# Fitting a minibinder to an EthD domain-containing protein

A tryptophan on a β-strand marks this site on an EthD domain-containing protein, offering both a broad ring and hydrogen-bonding groups. The binder has 69 residues and meets the target with two helices.

Target sequence: MPATSPARPSSATEARSSAYDDRTRSHRTWRDGDDTMIRLITLLKRKPGTTHEEFLRYWFDVHGPLIANSSAADYVTRYEQHPTAWPPAGSLDDEPEWDGVTIQEFESVESFWAHTAEADFPAMQADIERFLDPTALQWTLTEAPNVVVDRP

Starting binder: SLTDEEQLKALDLYVLQIFKNGYSKPAPKVVEKYVEKVAGEKDPELYEKLKKRAEELIEKYEKEERERQ

Predicted complex (target, then binder):
Amino acid sequence: MPATSPARPSSATEARSSAYDDRTRSHRTWRDGDDTMIRLITLLKRKPGTTHEEFLRYWFDVHGPLIANSSAADYVTRYEQHPTAWPPAGSLDDEPEWDGVTIQEFESVESFWAHTAEADFPAMQADIERFLDPTALQWTLTEAPNVVVDRP
Amino acid sequence: SLTDEEQLKALDLYVLQIFKNGYSKPAPKVVEKYVEKVAGEKDPELYEKLKKRAEELIEKYEKEERERQ
Repeated sequence: MPATSPARPSSATEARSSAYDDRTRSHRTWRDGDDTMIRLITLLKRKPGTTHEEFLRYWFDVHGPLIANSSAADYVTRYEQHPTAWPPAGSLDDEPEWDGVTIQEFESVESFWAHTAEADFPAMQADIERFLDPTALQWTLTEAPNVVVDRP
Repeated sequence: SLTDEEQLKALDLYVLQIFKNGYSKPAPKVVEKYVEKVAGEKDPELYEKLKKRAEELIEKYEKEERERQ
């Protein structure tokens, strides 16, 4: 779809040849001012009586694609599934309480609420009960992160 | 393709999550939008079932919040 772009600056009287543009470096801020996303962060616990591996199989192979093909997912600009770091088989360590985390990005809080009003949203919620404990779900909406350490 | 029973169960989860996560103040508005979009004019019988259930759940959770004071 061709959208009318803003006119480019018409001043073409000079050409600058510089390997490093001082303007580019000086626009860097302490905060990433370009990140305006609202993030939904959700903690997931597997359905009682199922294993972590069964949870991962359903989550990745069934639930994820269901979400990706939904109309409600049109509001989500990025959707990440984060499996919890899990003890190896045979470990004596206690199992973590949470099986995974989702992080979903929305352009705004309004967009988040709008996606919950899509007609196919109830089908996605019904699918939750097939592999999750719905009474254990916890979530929050967060604003742009404040980056404290950013090392290579 | 969800049955009415499945729609009511989905509504139960939706309202629970709203209140559990501290959004009780906007709940009547956001739940109303949900019910209208899910059923609205397309299925008036389902709309009335969902609306009635939503009102019962909101009243229940609002009462529970007051009693935790």

All structures and outcomes here come from prediction, not from measurement. Each mutant is compared with the parent, the best design so far. Changes are always in the binder, and residues numbered above 69 belong to the target.

## Pro26Val

Q: Does the Pro26Val mutant gain or lose predicted affinity?

A: It gains, and becomes the parent. Proline in helix 2 has no stable contact with the target, whereas valine rests against target Trp113. Added nonpolar contact may explain the gain, as may restoring a backbone NH to the helix.

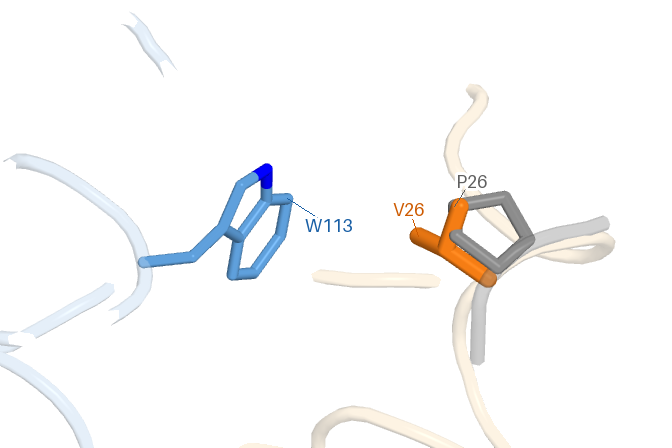
Pro26Val beside target Trp113, with the old side chain gray, the new one orange and the target blue. In every panel, a dashed line is a polar contact in that particular model; the text follows the consensus of the predictions, so the two can differ.

## Ala10Ile and Tyr14Leu

Q: Would you expect Ala10Ile with Tyr14Leu to help the binder engage?

A: No, they should hinder it severely. In the parent's helix 1, Ala10 touches target Pro122, while Tyr14 lies against Phe121 and hydrogen-bonds to Thr116. The mutant cannot be placed reliably. Losing tyrosine's ring and hydroxyl is a plausible cause, but isoleucine may contribute.

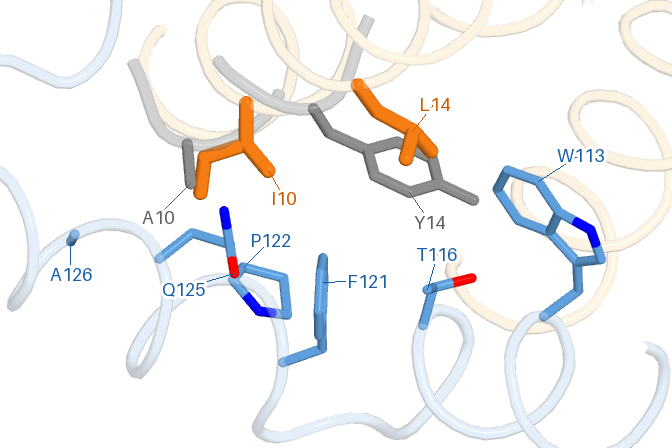
Ala10Ile and Tyr14Leu near target Thr116, Phe121 and Pro122.

## Tyr14Phe and Asn21Asp

Q: After Tyr14Phe and Asn21Asp, how well does the binder bind?

A: Probably far less well, and no dependable binding mode emerges. Phenylalanine lacks the hydroxyl to bond with target Thr116, and aspartate puts a charge where Asn21 bonds to the backbone of Trp139. Either could be responsible.

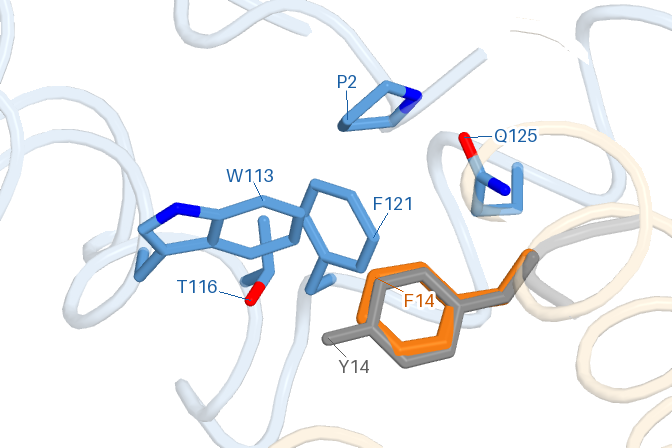
Tyr14Phe, laid onto the parent's pose, near target Thr116 and Phe121.

## Leu2Phe

Q: How does the Leu2Phe mutant compare with the parent in predicted affinity?

A: It falls far short. Leu2, in the opening loop, touches target Pro122, Ala123 and Ala126; phenylalanine loses Ala126. A rigid ring may fit poorly here, though that small difference hardly explains so large a drop.

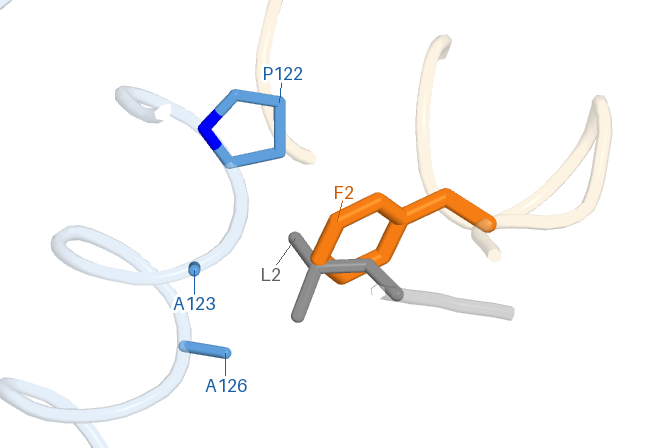
Leu2Phe beside target Pro122, Ala123 and Ala126.

## Leu16Phe and Lys33Ala

Q: Do Leu16Phe and Lys33Ala raise or lower predicted affinity?

A: They raise it, and both carry forward. Leu16 in helix 1 has no lasting contact, but phenylalanine reaches target Thr135. Position 33 only grazes Ala117 before and after, and binder Gln7 now meets Pro122. The ring's added surface is a likely contributor, though neither change is tested alone.

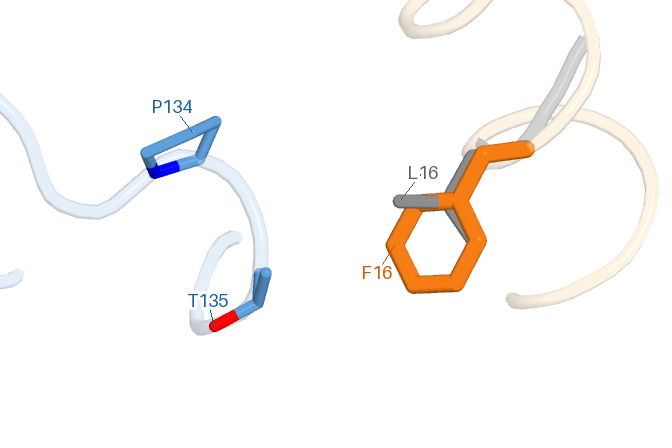
Leu16Phe beside target Pro134 and Thr135.

## Asn21Gln

Q: Should Asn21Gln help the binder engage the target?

A: No, it should hinder engagement. Glutamine still touches target Trp139 but loses asparagine's hydrogen bond to its backbone, suggesting that the longer side chain misplaces the amide. Binder Gln7 and Phe16 also lose their contacts, although Leu2 gains Ala126.

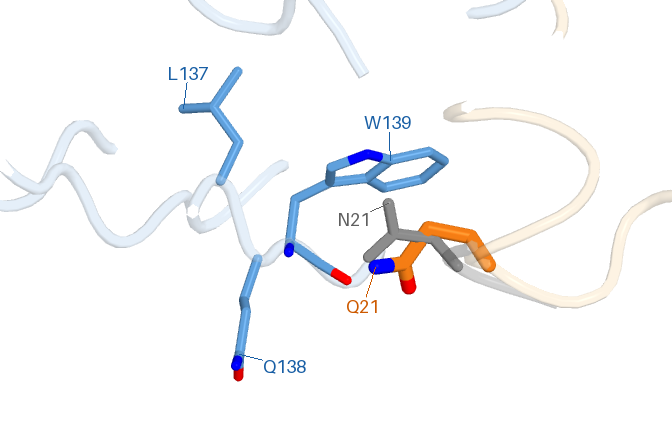
Asn21Gln beside target Leu137, Gln138 and Trp139.

## Ala10Tyr and Lys37Arg

Q: With Ala10Tyr and Lys37Arg, how well does the mutant bind?

A: Probably about as well as the parent, which stays. Tyrosine keeps target Pro122, adds Gln125 and Ala126, and hydrogen-bonds to Glu129. Arginine in helix 2 preserves lysine's salt bridge with Glu118. Contacts lost by binder Gln7 and Leu13 may offset the additions.

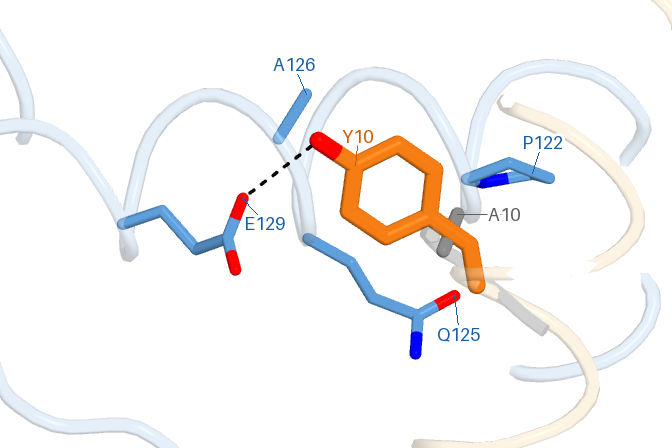
Ala10Tyr near target Pro122, Gln125, Ala126 and Glu129.

## Leu13Trp

Q: How does Leu13Trp measure up to the parent in modelled affinity?

A: It falls far below. Leu13 in helix 1 nestles among target Gln125, Ile128 and Pro134. Tryptophan also reaches Leu137, but the binder shifts, and its Lys20 and Asn21 lose hydrogen bonds to the backbone of Thr135 and Trp139. The ring seems too bulky.

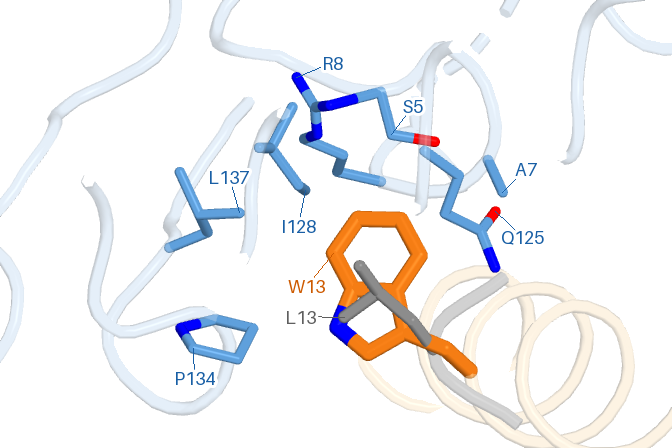
Leu13Trp among target Gln125, Ile128, Pro134 and Leu137.

## Tyr34Arg and Val38Thr

Q: Is affinity predicted to rise or fall with Tyr34Arg and Val38Thr?

A: It rises, giving a new parent. In helix 2, Tyr34 lies against target Phe121 and Pro122; arginine instead touches Ala117 and hydrogen-bonds to Gln125. Threonine keeps valine's contact with Pro122, and the backbone of binder Ala10 gains a bond to Gln125. Satisfying that glutamine may help, but the credit belongs to the pair.

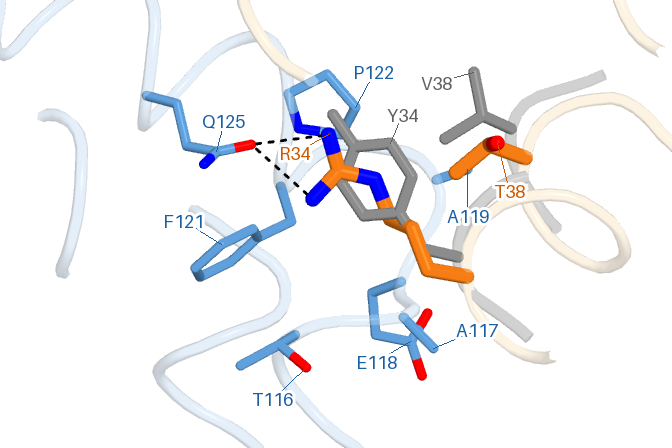
Tyr34Arg and Val38Thr near target Ala117, Phe121, Pro122 and Gln125.

## Lys37Tyr

Q: Would you expect Lys37Tyr to improve engagement?

A: No, predicted engagement seems unaffected, and the parent stays. Tyrosine keeps the contact with target Ala117 but gives up the salt bridge to Glu118, suggesting that this charge pair is dispensable.

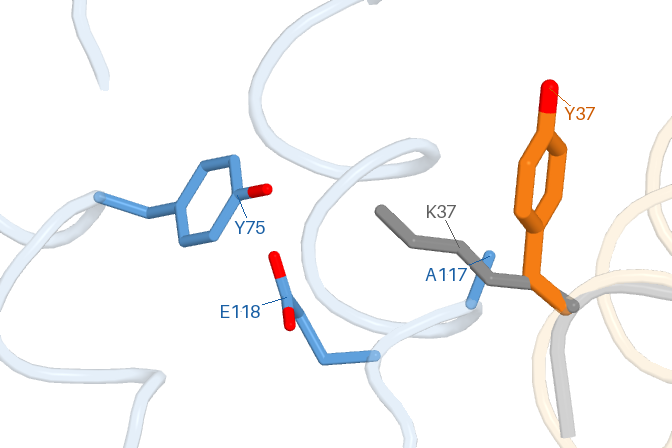
Lys37Tyr near target Tyr75, Ala117 and Glu118.

## Ala10Ser and Val30Ile

Q: After Ala10Ser and Val30Ile, how well does the binder bind?

A: Probably much less well. Serine hydrogen-bonds to target Gln125 but loses alanine's packing there. Isoleucine in helix 2 touches Trp113 as valine does, while binder Val26 loses that ring. Crowding at Trp113 or serine's weaker helix preference could be at fault.

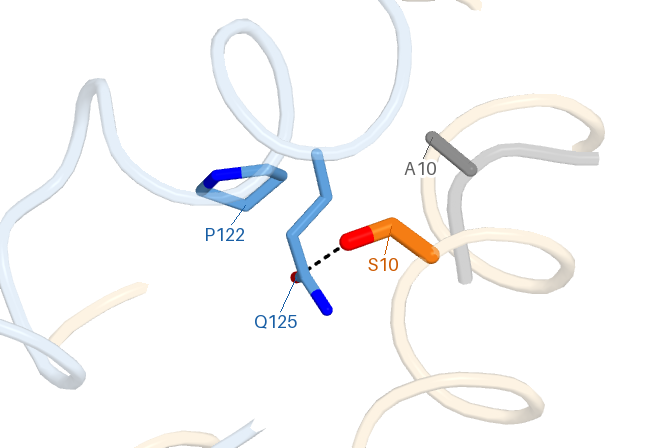
Ala10Ser beside target Pro122 and Gln125.

## Leu2Ile and Asn21Leu

Q: How does Leu2Ile with Asn21Leu compare with the parent in expected affinity?

A: It falls far short, and its position on the target is uncertain. Leucine's side chain cannot replace Asn21's hydrogen bond to target Trp139, and isoleucine may sit differently against Pro122 and Ala123. Their effects cannot be separated.

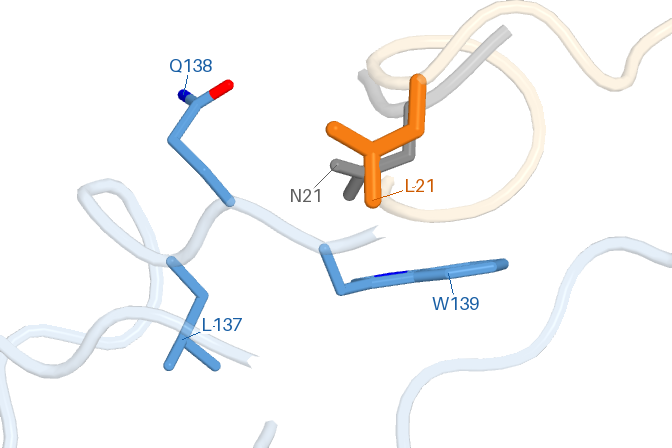
Asn21Leu beside target Leu137, Gln138 and Trp139.

## Gln17Glu and Asn21Met

Q: Does the mutant with Gln17Glu and Asn21Met gain or lose predicted affinity?

A: It loses heavily, with no trustworthy placement. Gln17 in helix 1 hydrogen-bonds to target Trp139 and the backbone of Pro134, while Asn21 bonds to Trp139's backbone. Both changes remove an amide donor, which may undo this network.

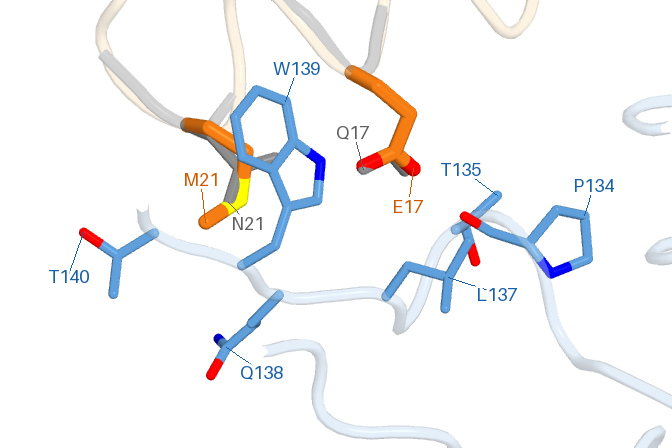
Gln17Glu and Asn21Met, laid onto the parent's pose, near target Pro134, Leu137 and Trp139.

## Leu13Ile and Arg34His

Q: Should Leu13Ile and Arg34His help the binder engage?

A: No, modelled engagement is about the same, so neither is kept. Isoleucine retains target Pro134 and trades Ile128 for Glu129. Histidine leaves Ala117 and Gln125, but touches Phe121 and Pro122 and bonds to Thr116's backbone. The exchanges appear to balance.

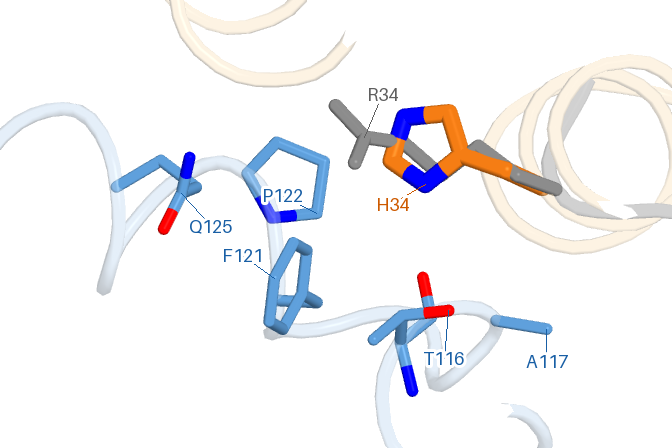
Arg34His near target Thr116, Phe121, Pro122 and Gln125.

## Tyr23Arg

Q: After Tyr23Arg, how well does the binder bind?

A: Probably far less well. Both side chains, on helix 2, touch target Trp113 and Trp139, but with arginine, binder Gln17 loses its bond to Trp139 and Ala10 loses Gln125. An aromatic ring likely fits these tryptophans better than a flexible, charged chain.

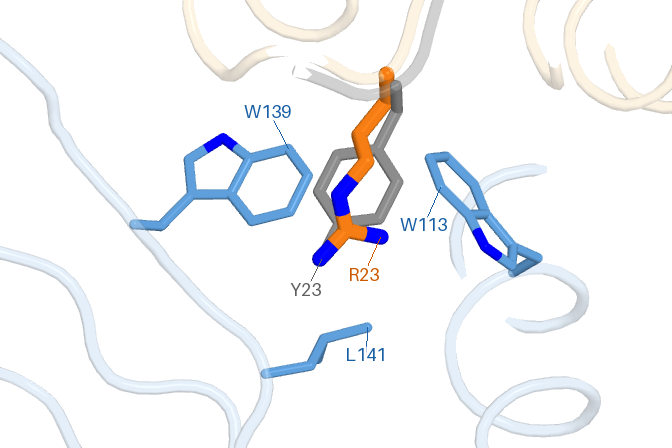
Tyr23Arg beside target Trp113, Trp139 and Leu141.

## Ala10Ile and Leu13Met

Q: How does Ala10Ile with Leu13Met compare with the parent in predicted affinity?

A: It falls short. Isoleucine adds target Ala126 but loses the backbone bond to Gln125, and methionine leaves Ile128 for Thr135. Binder Lys9 loses its salt bridge with Glu129, and Leu2 and Gln7 lose contacts too, hinting that this end sits less snugly.

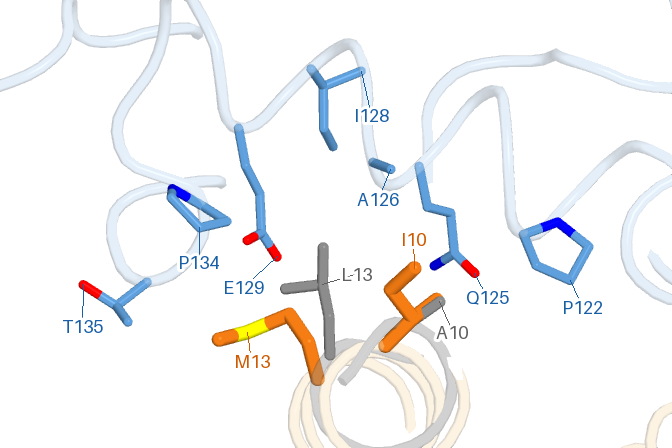
Ala10Ile and Leu13Met near target Gln125, Ile128, Pro134 and Thr135.

## Leu13Arg

Q: Does Leu13Arg raise or lower computed affinity?

A: It lowers it sharply. Arginine forms a salt bridge with target Glu129 but abandons Ile128, and binder Asn21 loses its bond to Trp139's backbone. The charge pair apparently cannot replace leucine's compact, nonpolar fit.

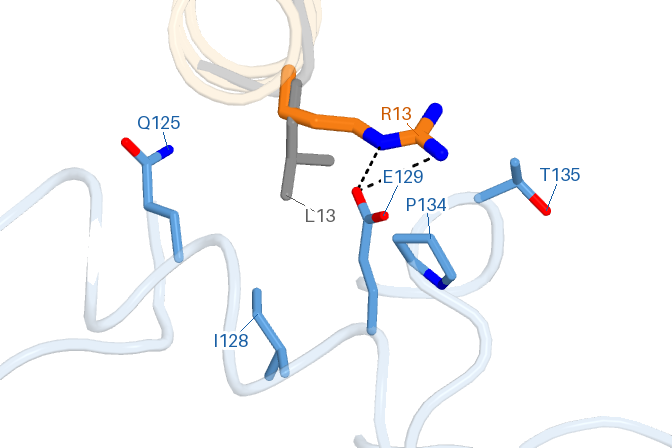
Leu13Arg near target Ile128, Glu129 and Pro134.

## Leu2Gln and Arg34Tyr

Q: Would you expect Leu2Gln and Arg34Tyr to help engagement?

A: No, they should hinder it greatly. Leucine covers target Pro122 and Ala123, whereas polar glutamine only brushes Ala123. Tyrosine returns to Phe121 and Pro122 without arginine's bond to Gln125. Both losses may matter.

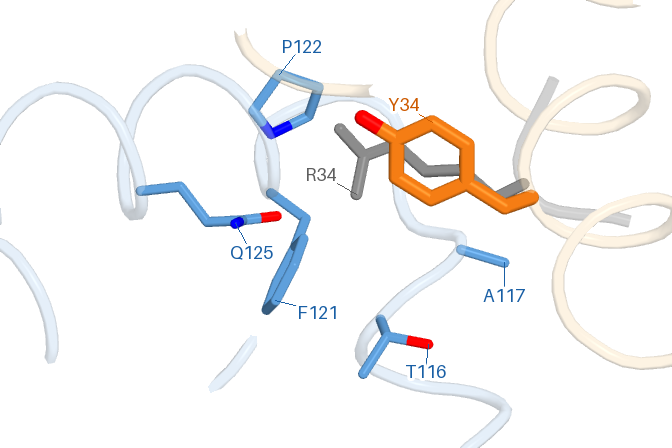
Arg34Tyr near target Ala117, Phe121, Pro122 and Gln125.

## What this target wants

The best design carries Leu16Phe, Pro26Val, Lys33Ala, Tyr34Arg and Val38Thr. Its interface is confidently modelled and predicted to be far better than the starting one.

Final binder: SLTDEEQLKALDLYVFQIFKNGYSKVAPKVVEARVEKTAGEKDPELYEKLKKRAEELIEKYEKEERERQ

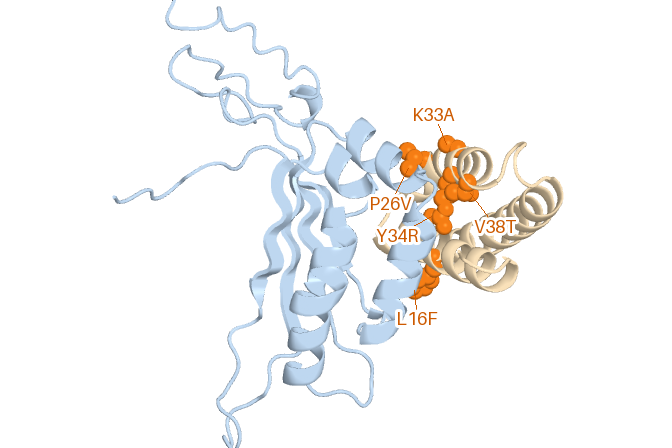
The final complex, with the target pale blue, the binder pale orange and the changed side chains as orange spheres.

Along target Pro134 to Trp139, the predictions favor hydrogen bonds to the backbone from binder Gln17, Lys20 and Asn21; even glutamine is a poorer fit at 21. Around target Trp113 they favor nonpolar Ile18, Val26 and Val30, with aromatic Tyr23 spanning both tryptophans. They also favor leucine at 2 and a compact aliphatic residue at 13. Support for Tyr14, Phe16, Ala33, Arg34 and Thr38 comes only from paired changes.

Position 37 tolerates variety, and extra contacts alone promise no gain. The predictions argue against phenylalanine at 2, a bulky ring or positive charge at 13, arginine at 23, and changes that sacrifice the hydrogen bonds around target Trp139.